# Nanobody substitutions against UPF0102 protein DFP95_101502

Target, UPF0102 protein DFP95_101502: MGEDSSYRLSPSPASAKNSRAAVGKAGEEVAAAHLLQSGYSVEARNWRCRSGEIDLIALDGTTLVVVEVRSRTNPTRFGTAVEAVTPRKCRQVRELATIYLKQRGNAPRSIRFDVVAVTFRDDGSVMEIKHIEGAF

Starting nanobody (both chains numbered sequentially): QVQLVESGGGLVRTGGSLRLSCAASGSISGYNIMKWYRQAPGLQREWIATIFGSGFTKYASSVEGRFTGSRENEETVYLYLNNLEPEDTAVYYCEVLDLVNLRSYWGQGTQVTVSS

Predicted structure:
Amino acid sequence: MGEDSSYRLSPSPASAKNSRAAVGKAGEEVAAAHLLQSGYSVEARNWRCRSGEIDLIALDGTTLVVVEVRSRTNPTRFGTAVEAVTPRKCRQVRELATIYLKQRGNAPRSIRFDVVAVTFRDDGSVMEIKHIEGAF
Amino acid sequence: QVQLVESGGGLVRTGGSLRLSCAASGSISGYNIMKWYRQAPGLQREWIATIFGSGFTKYASSVEGRFTGSRENEETVYLYLNNLEPEDTAVYYCEVLDLVNLRSYWGQGTQVTVSS
């Protein structure tokens, strides 16, 4: 079972975009594990419909929790600390949650919207996880 | 109890290639990050690659372009070492961080020796 011989990779615009998408996926994995470690169950990941996508849907007891995940690799950027979700994104996510609930078939006792922000070091280790319950 | 086993090391000539494996056994969650390190005699352990659950891999600059990480499944990753130089001679270690229980596990290492 062989792998390609050596080759060299150079950063490029397409490579930079791929890195951001890959960091986003890594952050979603970390966020999902964080929720599990915190006693949640994870009901759906990357749930999609025609109108968009929800990163994570979890249960905290009888509360359905819709989670927006934010990821970054720059641990120290003053003025770029964990930013609030924009009003437009909040509305979008709330609309998606409505569609999800219709498909789910049974209503939860309550619904909550959280943010989980994940910061990675350059070596890929997790520097920080901020979980903001009821963020929007 | 989680055990990690690295394998695939050996003696190779300059310019050669090797494939290292790291396999976890026991109760490792499907949410884990696997990292490769190496330690040459008399030097501190050096991080060389991190392989995320998705298979996305970050590399230290010292090996970027020559080494490639890949994930076979939740329990097994590989590190392909290409265009090896004598400076790559080291014991190569794997670490797995289980993101659900927040525990790290280490293997005992596999020796890579690159002859000129």
């Amino acid at each position: 079972m062989g792998e390609d011989s050596s080759y060299r990779l150079s950063p490029s615009p397409a490579s930079a975009k791929n890195s951001r998408a890959a960091v986003g996926k890594a952050g979603e994995e970390v966020a999902a594990a964080h929720l599990l470690q915190s006693g949640y169950s994870v009901e759906a990941r990357n749930w999609r419909c025609r109108s968009g996508e929800i990163d994570l849907i979890a249960l905290d007891g009888t509360t359905l929790v819709v989670v927006e995940v934010r990821s970054r690799t720059n641990p120290t950027r003053f003025g770029t600390a964990v930013e609030a979700v924009t009003p437009r994104k909040c509305r979008q996510v709330r609309e998606l949650a409505t569609i999800y609930l219709k498909q789910r078939g049974n209503a939860p006792r309550s619904i909550r919207f959280d943010v989980v922000a994940v910061t990675f070091r350059d070596d890929g280790s997790v520097m920080e996880i901020k979980h903001i319950e009821g963020a929007f | 109890q989680v055990q990690l086993v690295e394998s695939g090391g050996g003696l190779v000539r300059t310019g050669g290639s090797l494939r290292l494996s790291c396999a976890a056994s026991g109760s490792i969650s499907g949410y884990n990050i696997m990292k490769w390190y190496r330690q040459a005699p008399g030097l501190q352990r050096e991080w060389i690659a991190t392989i995320f659950g998705s298979g996305f891999t970050k590399y230290a600059s010292s090996v970027e372009g020559r080494f490639t990480g890949s994930r076979e499944n939740e329990e097994t990753v590989y590190l392909y070492l290409n265009n090896l130089e004598p400076e790559d001679t080291a014991v190569y270690y794997c670490e797995v961080l289980d993101l659900v229980n927040l525990r790290s596990y280490w293997g005992q290492g596999t020796q890579v020796t690159v002859s000129s």

All structures and binding outcomes here are computed, not measured.

## Step 1

Q: In the binder, K35 (CDR1) forms a salt bridge with target D123, while T50 (CDR2) hydrogen-bonds to that residue's backbone and touches target G124. Is K35M+T50K predicted to be better, worse or tied?

A: Far worse. No reliable pose emerges. Methionine cannot form the salt bridge, and lysine may be too long for position 50.

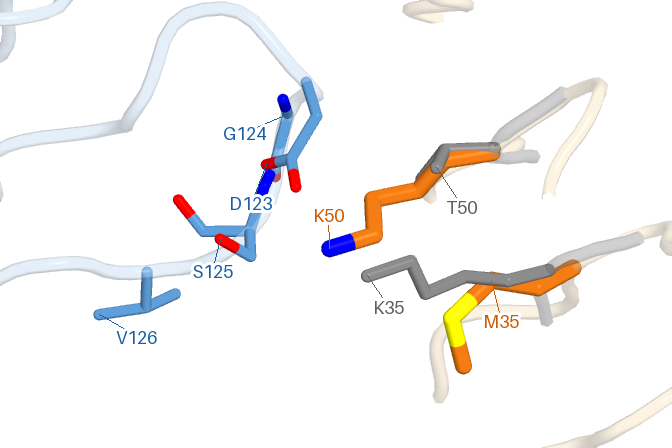
K35M+T50K near target D123 and G124, with old side chains gray, new ones orange and target residues blue. Only one of the repeated predictions is pictured each time, with dashes for its possible hydrogen bonds; only those that persist from model to model count as bonds in the text.

## Step 2

Q: Binder Y31 (CDR1) rests on target A32, A33 and L36 and hydrogen-bonds to R45; binder L102 (CDR3) grazes target Q37. What happens to predicted binding with Y31R+L102V?

A: It falls sharply, leaving the placement uncertain. Arginine plausibly suits neither the nonpolar helix patch nor the positive target R45.

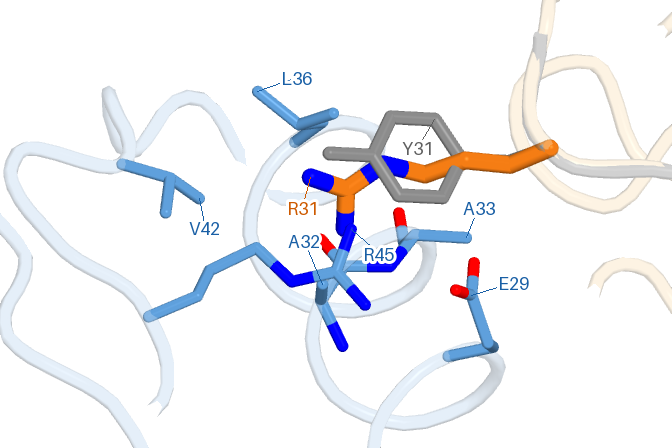
Y31R overlaid on the earlier pose, near target A32, A33, L36 and R45.

## Step 3

Q: Y31K+L99N+L102F changes those same positions plus binder L99 (CDR3), which contacts target V30 and A33. True or false: predicted recognition suffers?

A: True, severely. The model finds no convincing arrangement, perhaps because two polar side chains now face a hydrophobic surface.

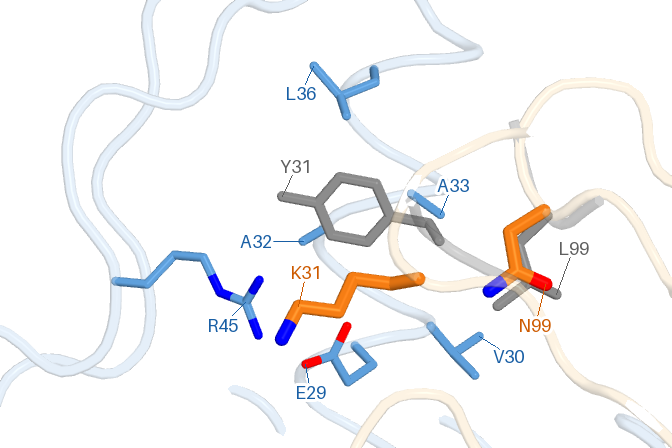
Y31K+L99N overlaid on the earlier pose, near target V30, A33 and L36.

## Step 4

Q: In the binder's CDR2, G53 has no lasting contact and F56 leans on target A22. Does predicted binding drop with G53L+F56V?

A: Yes, steeply, with no dependable pose. The loop may need glycine's small size or flexibility, though the substitutions are not tested separately.

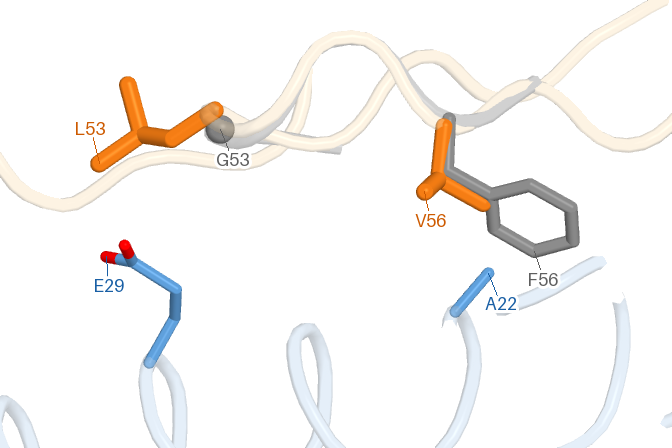
G53L+F56V overlaid on the earlier pose, near target A22 and E29.

## Step 5

Q: Binder T50 bonds to the target D123 backbone, and binder F52 (CDR2) contacts target A26, F120 and G124. Predicted gain, loss or no change from T50D+F52L?

A: A large loss, and docking becomes uncertain. Aspartate may repel target D123, while leucine probably fills less space than the ring.

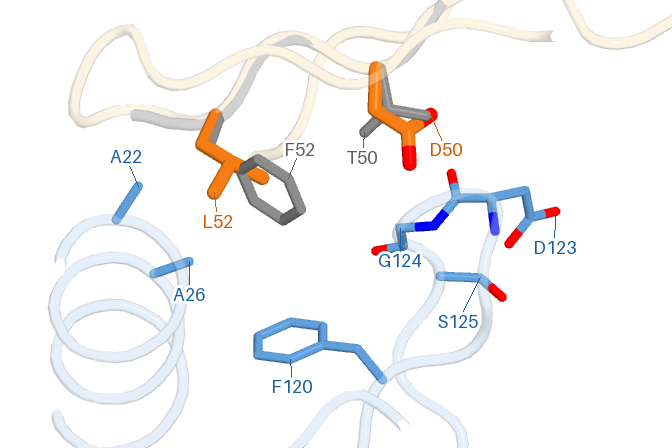
T50D+F52L overlaid on the earlier pose, near target A26, F120 and D123.

## Step 6

Q: Binder I28 (CDR1) makes no steady contact; binder K58 (CDR2) touches target D122 and G124, hydrogen-bonding to the D122 backbone. Is I28L+K58F a predicted improvement or regression?

A: A large improvement, and it becomes the working design. The pose shifts and F58 spreads across target T73, F120, D122, D123 and G124. Since binder L28 stays off the interface, the ring's broader packing is the likelier cause, even though binder K35 loses its salt bridge.

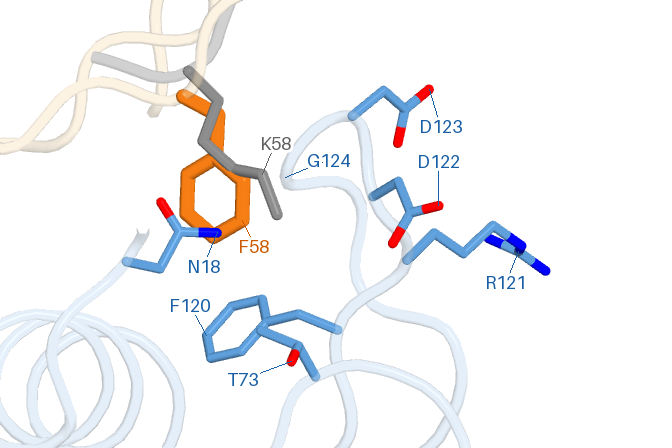
K58F near target T73, F120 and D122 through G124.

## Step 7

Q: Binder F52 and F58 both touch target F120 and G124. Does F52L+F58W come out better, worse or tied in the prediction?

A: Far worse. In a shifted pose, L52 keeps only target A26, W58 misses target T73, and binder V100 leaves target A33. The binder's K35 salt bridge returns, but apparently cannot offset the lost packing.

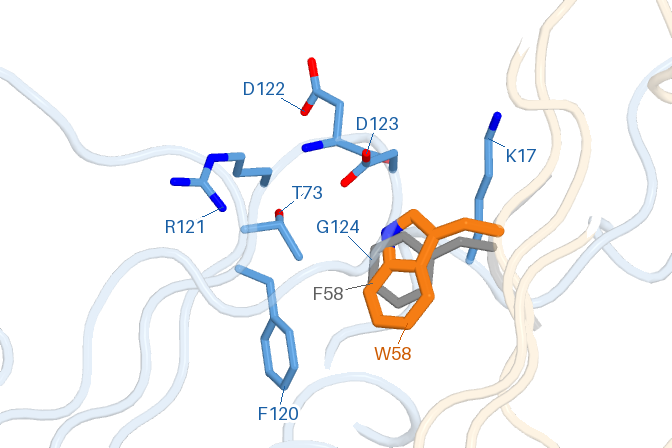
F58W near target T73, F120 and D122 through G124.

## Step 8

Q: Binder F52 bridges target A26, F120 and G124, while binder T57 (CDR2) has no stable contact. How does predicted binding respond to F52L+T57I?

A: It decreases. The pose moves: L52 loses target G124, I57 adds no contact, and binder V100 leaves target L36, although binder S54 gains target K25. Leucine again seems an incomplete replacement for the ring.

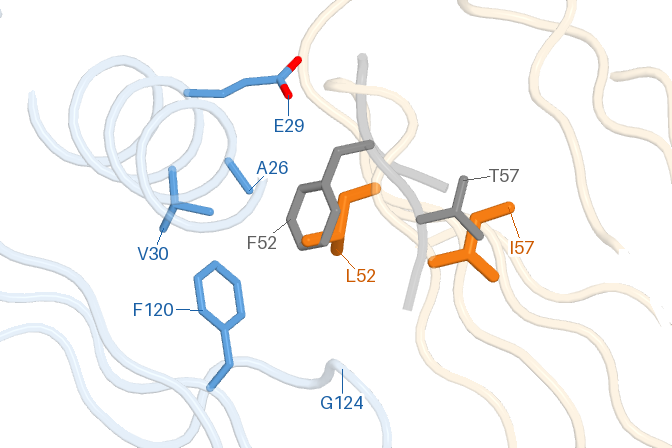
F52L+T57I near target A26, F120 and G124.

## Step 9

Q: F52L+V100A alters that same ring and binder V100 (CDR3), which sits against target A33 and L36. Is it true that predicted recognition is impaired?

A: Yes, badly. No trustworthy pose remains, plausibly because two hydrophobic contacts shrink at once.

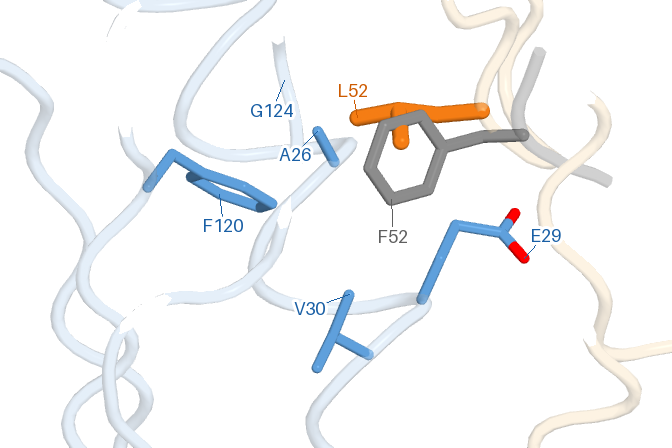
F52L near target A26, F120 and G124.

## Step 10

Q: Binder T50 and F58 engage the target's D123 loop, and binder L102 now lies against target Q37. Does modelled binding drop with T50S+F58N+L102F?

A: Yes, heavily, and the complex is poorly defined. Replacing the broad F58 ring with small, polar asparagine is a likely contributor.

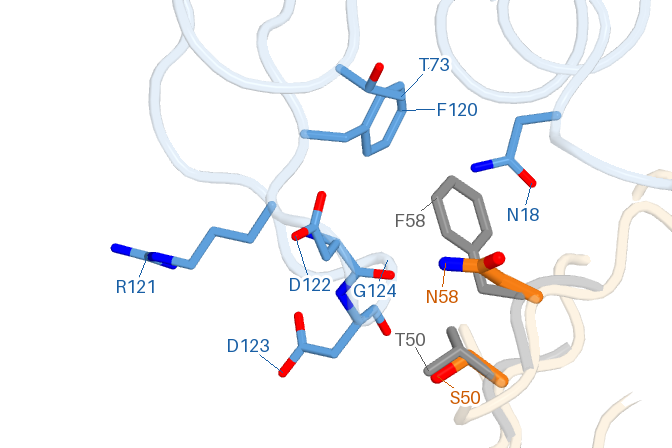
T50S+F58N overlaid on the earlier pose, near target F120, D123 and G124.

## Step 11

Q: Binder F58 covers the target loop, while binder L99 and V100 meet target V30, A33 and L36. Predicted gain, loss or no change from F58P+L99V+V100I?

A: A large loss, without a credible pose. Proline removes the aromatic surface and may distort the backbone; the CDR3 substitutions could also contribute.

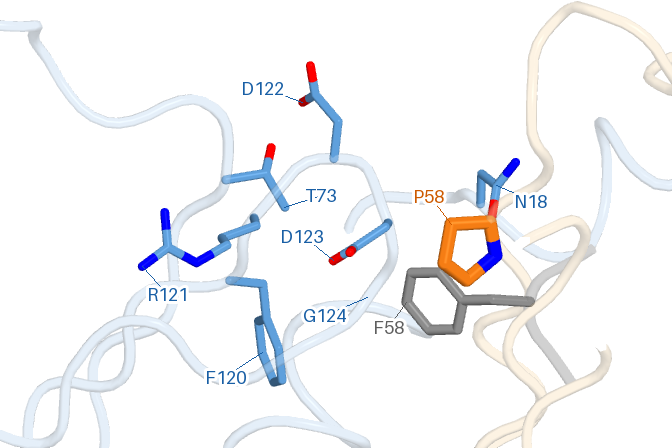
F58P near target T73, F120 and D122 through G124.

## Step 12

Q: Binder K35 now only brushes target D123 and S125, and binder L102 contacts target Q37. Does K35S+L102Q improve or regress in predicted binding?

A: It regresses. The binder docks differently, with S35 out of contact and Q102 hydrogen-bonded to the backbone of target I129. The old residues may help position the binder despite their modest contacts.

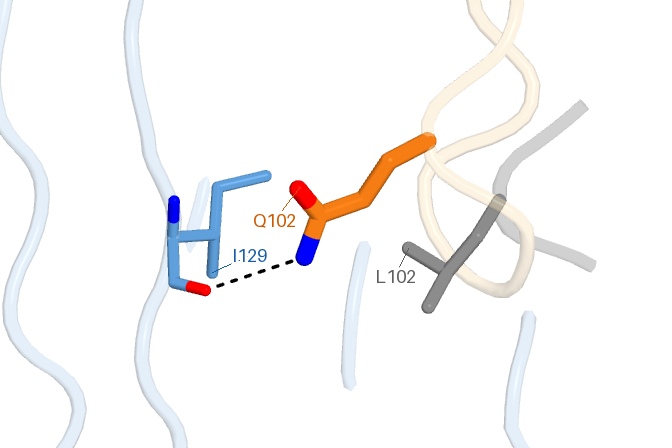
L102Q near target I129, with the old binder overlaid on the new pose.

## Step 13

Q: Binder I33 (CDR1) skims target G124, and binder R103 (CDR3) has no consistent contact. Is I33V+R103Q predicted to be better, worse or tied?

A: Better, so this is the new working design. The pose shifts, but neither new residue steadily touches the target, so the contacts do not explain the gain.

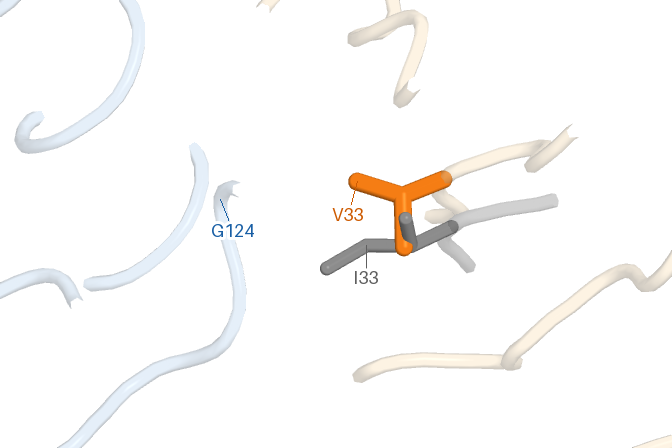
I33V near target G124.

## Step 14

Q: Binder V33 has no steady contact, binder G53 now hydrogen-bonds through its backbone to target E29, and binder L99 contacts target V30 and A33. What is expected of binding with V33I+G53R+L99V?

A: A large decrease. In a different pose, I33 grazes target G124 and S125, R53 only brushes target E29, and V99 trades target A33 for V126. Losing the backbone bond and helix packing may both matter.

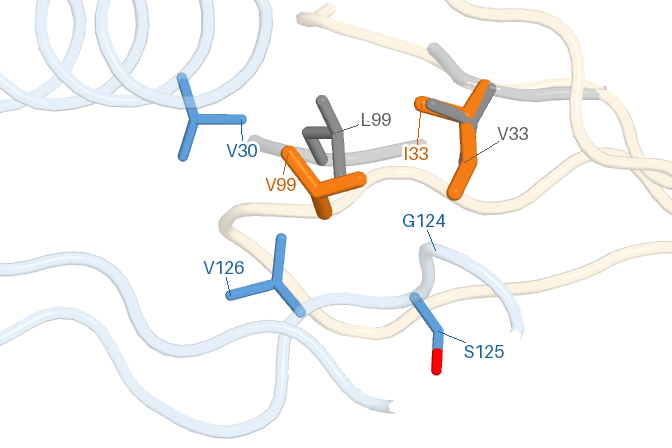
V33I+L99V near target V30, G124 and V126, with the old binder overlaid on the new pose.

## Step 15

Q: G53R+F58M+Q103P changes the binder's glycine bonded to target E29, its ring on the target loop, and a noncontacting glutamine. True or false: predicted recognition suffers?

A: True, greatly. The pose shifts, M58 retains only target D122 and G124, and binder F52 loses a contact with target E29. R53 keeps the backbone bond but approaches the like-charged target R45, while P103 stays out of contact. Reduced packing probably outweighs binder W47's regained bond to the target D123 backbone.

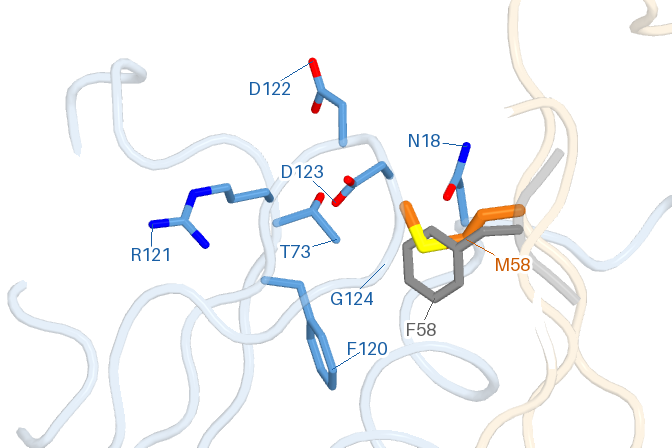
F58M near target F120, D122 and G124.

## Step 16

Q: Binder Y31 contacts target A32, A33 and L36, binder S54 (CDR2) hydrogen-bonds to target E29, and binder F56 touches target A22 and V23. Does predicted binding drop with Y31L+S54R+F56V?

A: No, it climbs, and the variant becomes the working design. In a shifted pose, L31 meets target E29, A32 and A33, and V56 meets target A22 and A26. R54 keeps a backbone bond to target E29, packs against it and hydrogen-bonds to target N46, despite the nearby positive R45. Binder E64 gains target A16, while binder T50 loses target G124.

Smaller hydrophobes and arginine's reach may improve the fit, but none can be credited alone. F56V's presence here points suspicion toward G53L in step 4.

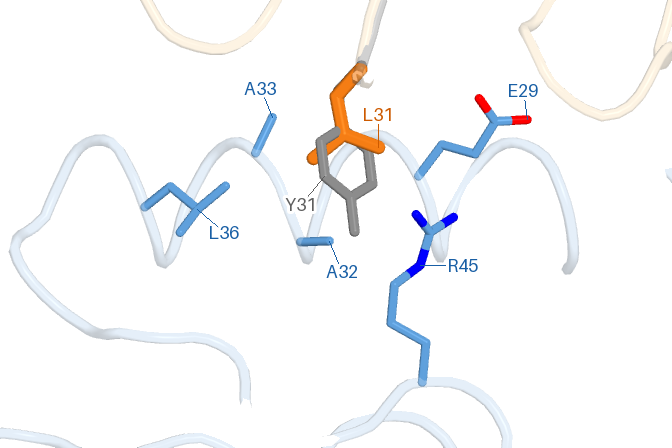
Y31L near target E29, A32 and A33, with the old binder overlaid on the new pose.

## Step 17

Q: Binder G53 and R54 both make backbone bonds to target E29, and R54 also reaches target N46. Predicted gain, loss or no change from G53R+R54S?

A: A loss. The backbone bonds persist and S54 adds a bond to target E29, but the N46 bond disappears and binder F52 leaves target G124. Either arginine sits near target R45, so placement probably matters more than charge.

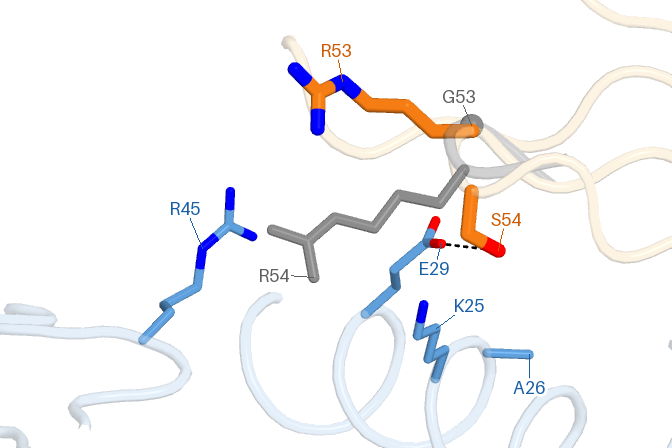
G53R+R54S near target E29 and R45, with the old binder overlaid on the new pose.

## What the predictions favor

The best design comes from step 16 and carries I28L+Y31L+I33V+S54R+F56V+K58F+R103Q. It is predicted to bind far better than the start, with a confidently modelled interface.

Final nanobody: QVQLVESGGGLVRTGGSLRLSCAASGSLSGLNVMKWYRQAPGLQREWIATIFGRGVTFYASSVEGRFTGSRENEETVYLYLNNLEPEDTAVYYCEVLDLVNLQSYWGQGTQVTVSS

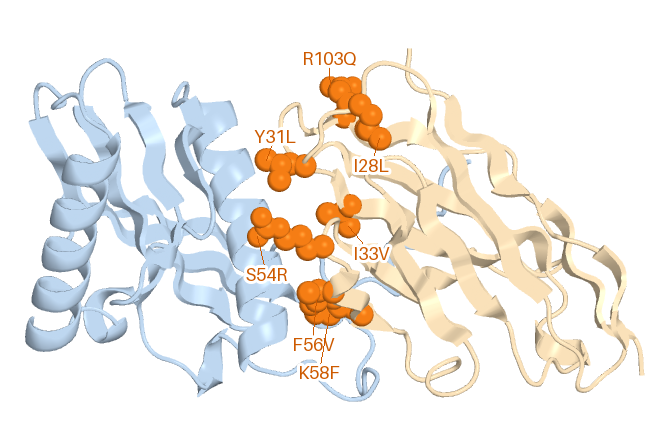
The final complex, with the target pale blue, the binder pale orange and side chains differing from the start as orange spheres.

The predictions favor hydrophobic cover along the target helix from A22 to Q37, supplied by binder L31, V56, L99, V100 and L102. Phenylalanine is preferred at binder position 52, bridging that helix to target F120 and G124, and at 58, against the target's D123 loop.

Polar contacts complete the fit: binder T50 bonds to the target D123 backbone, the backbones of binder G53 and R54 hold target E29, and R54 reaches target N46. The binder's K35 salt bridge appears dispensable.

The predictions argue against positive charge at binder position 31, charge at 50, leucine at 52, bulk at 53, replacing F58, and smaller or polar residues at 99 and 100. Every step combines substitutions, so these preferences remain inferences.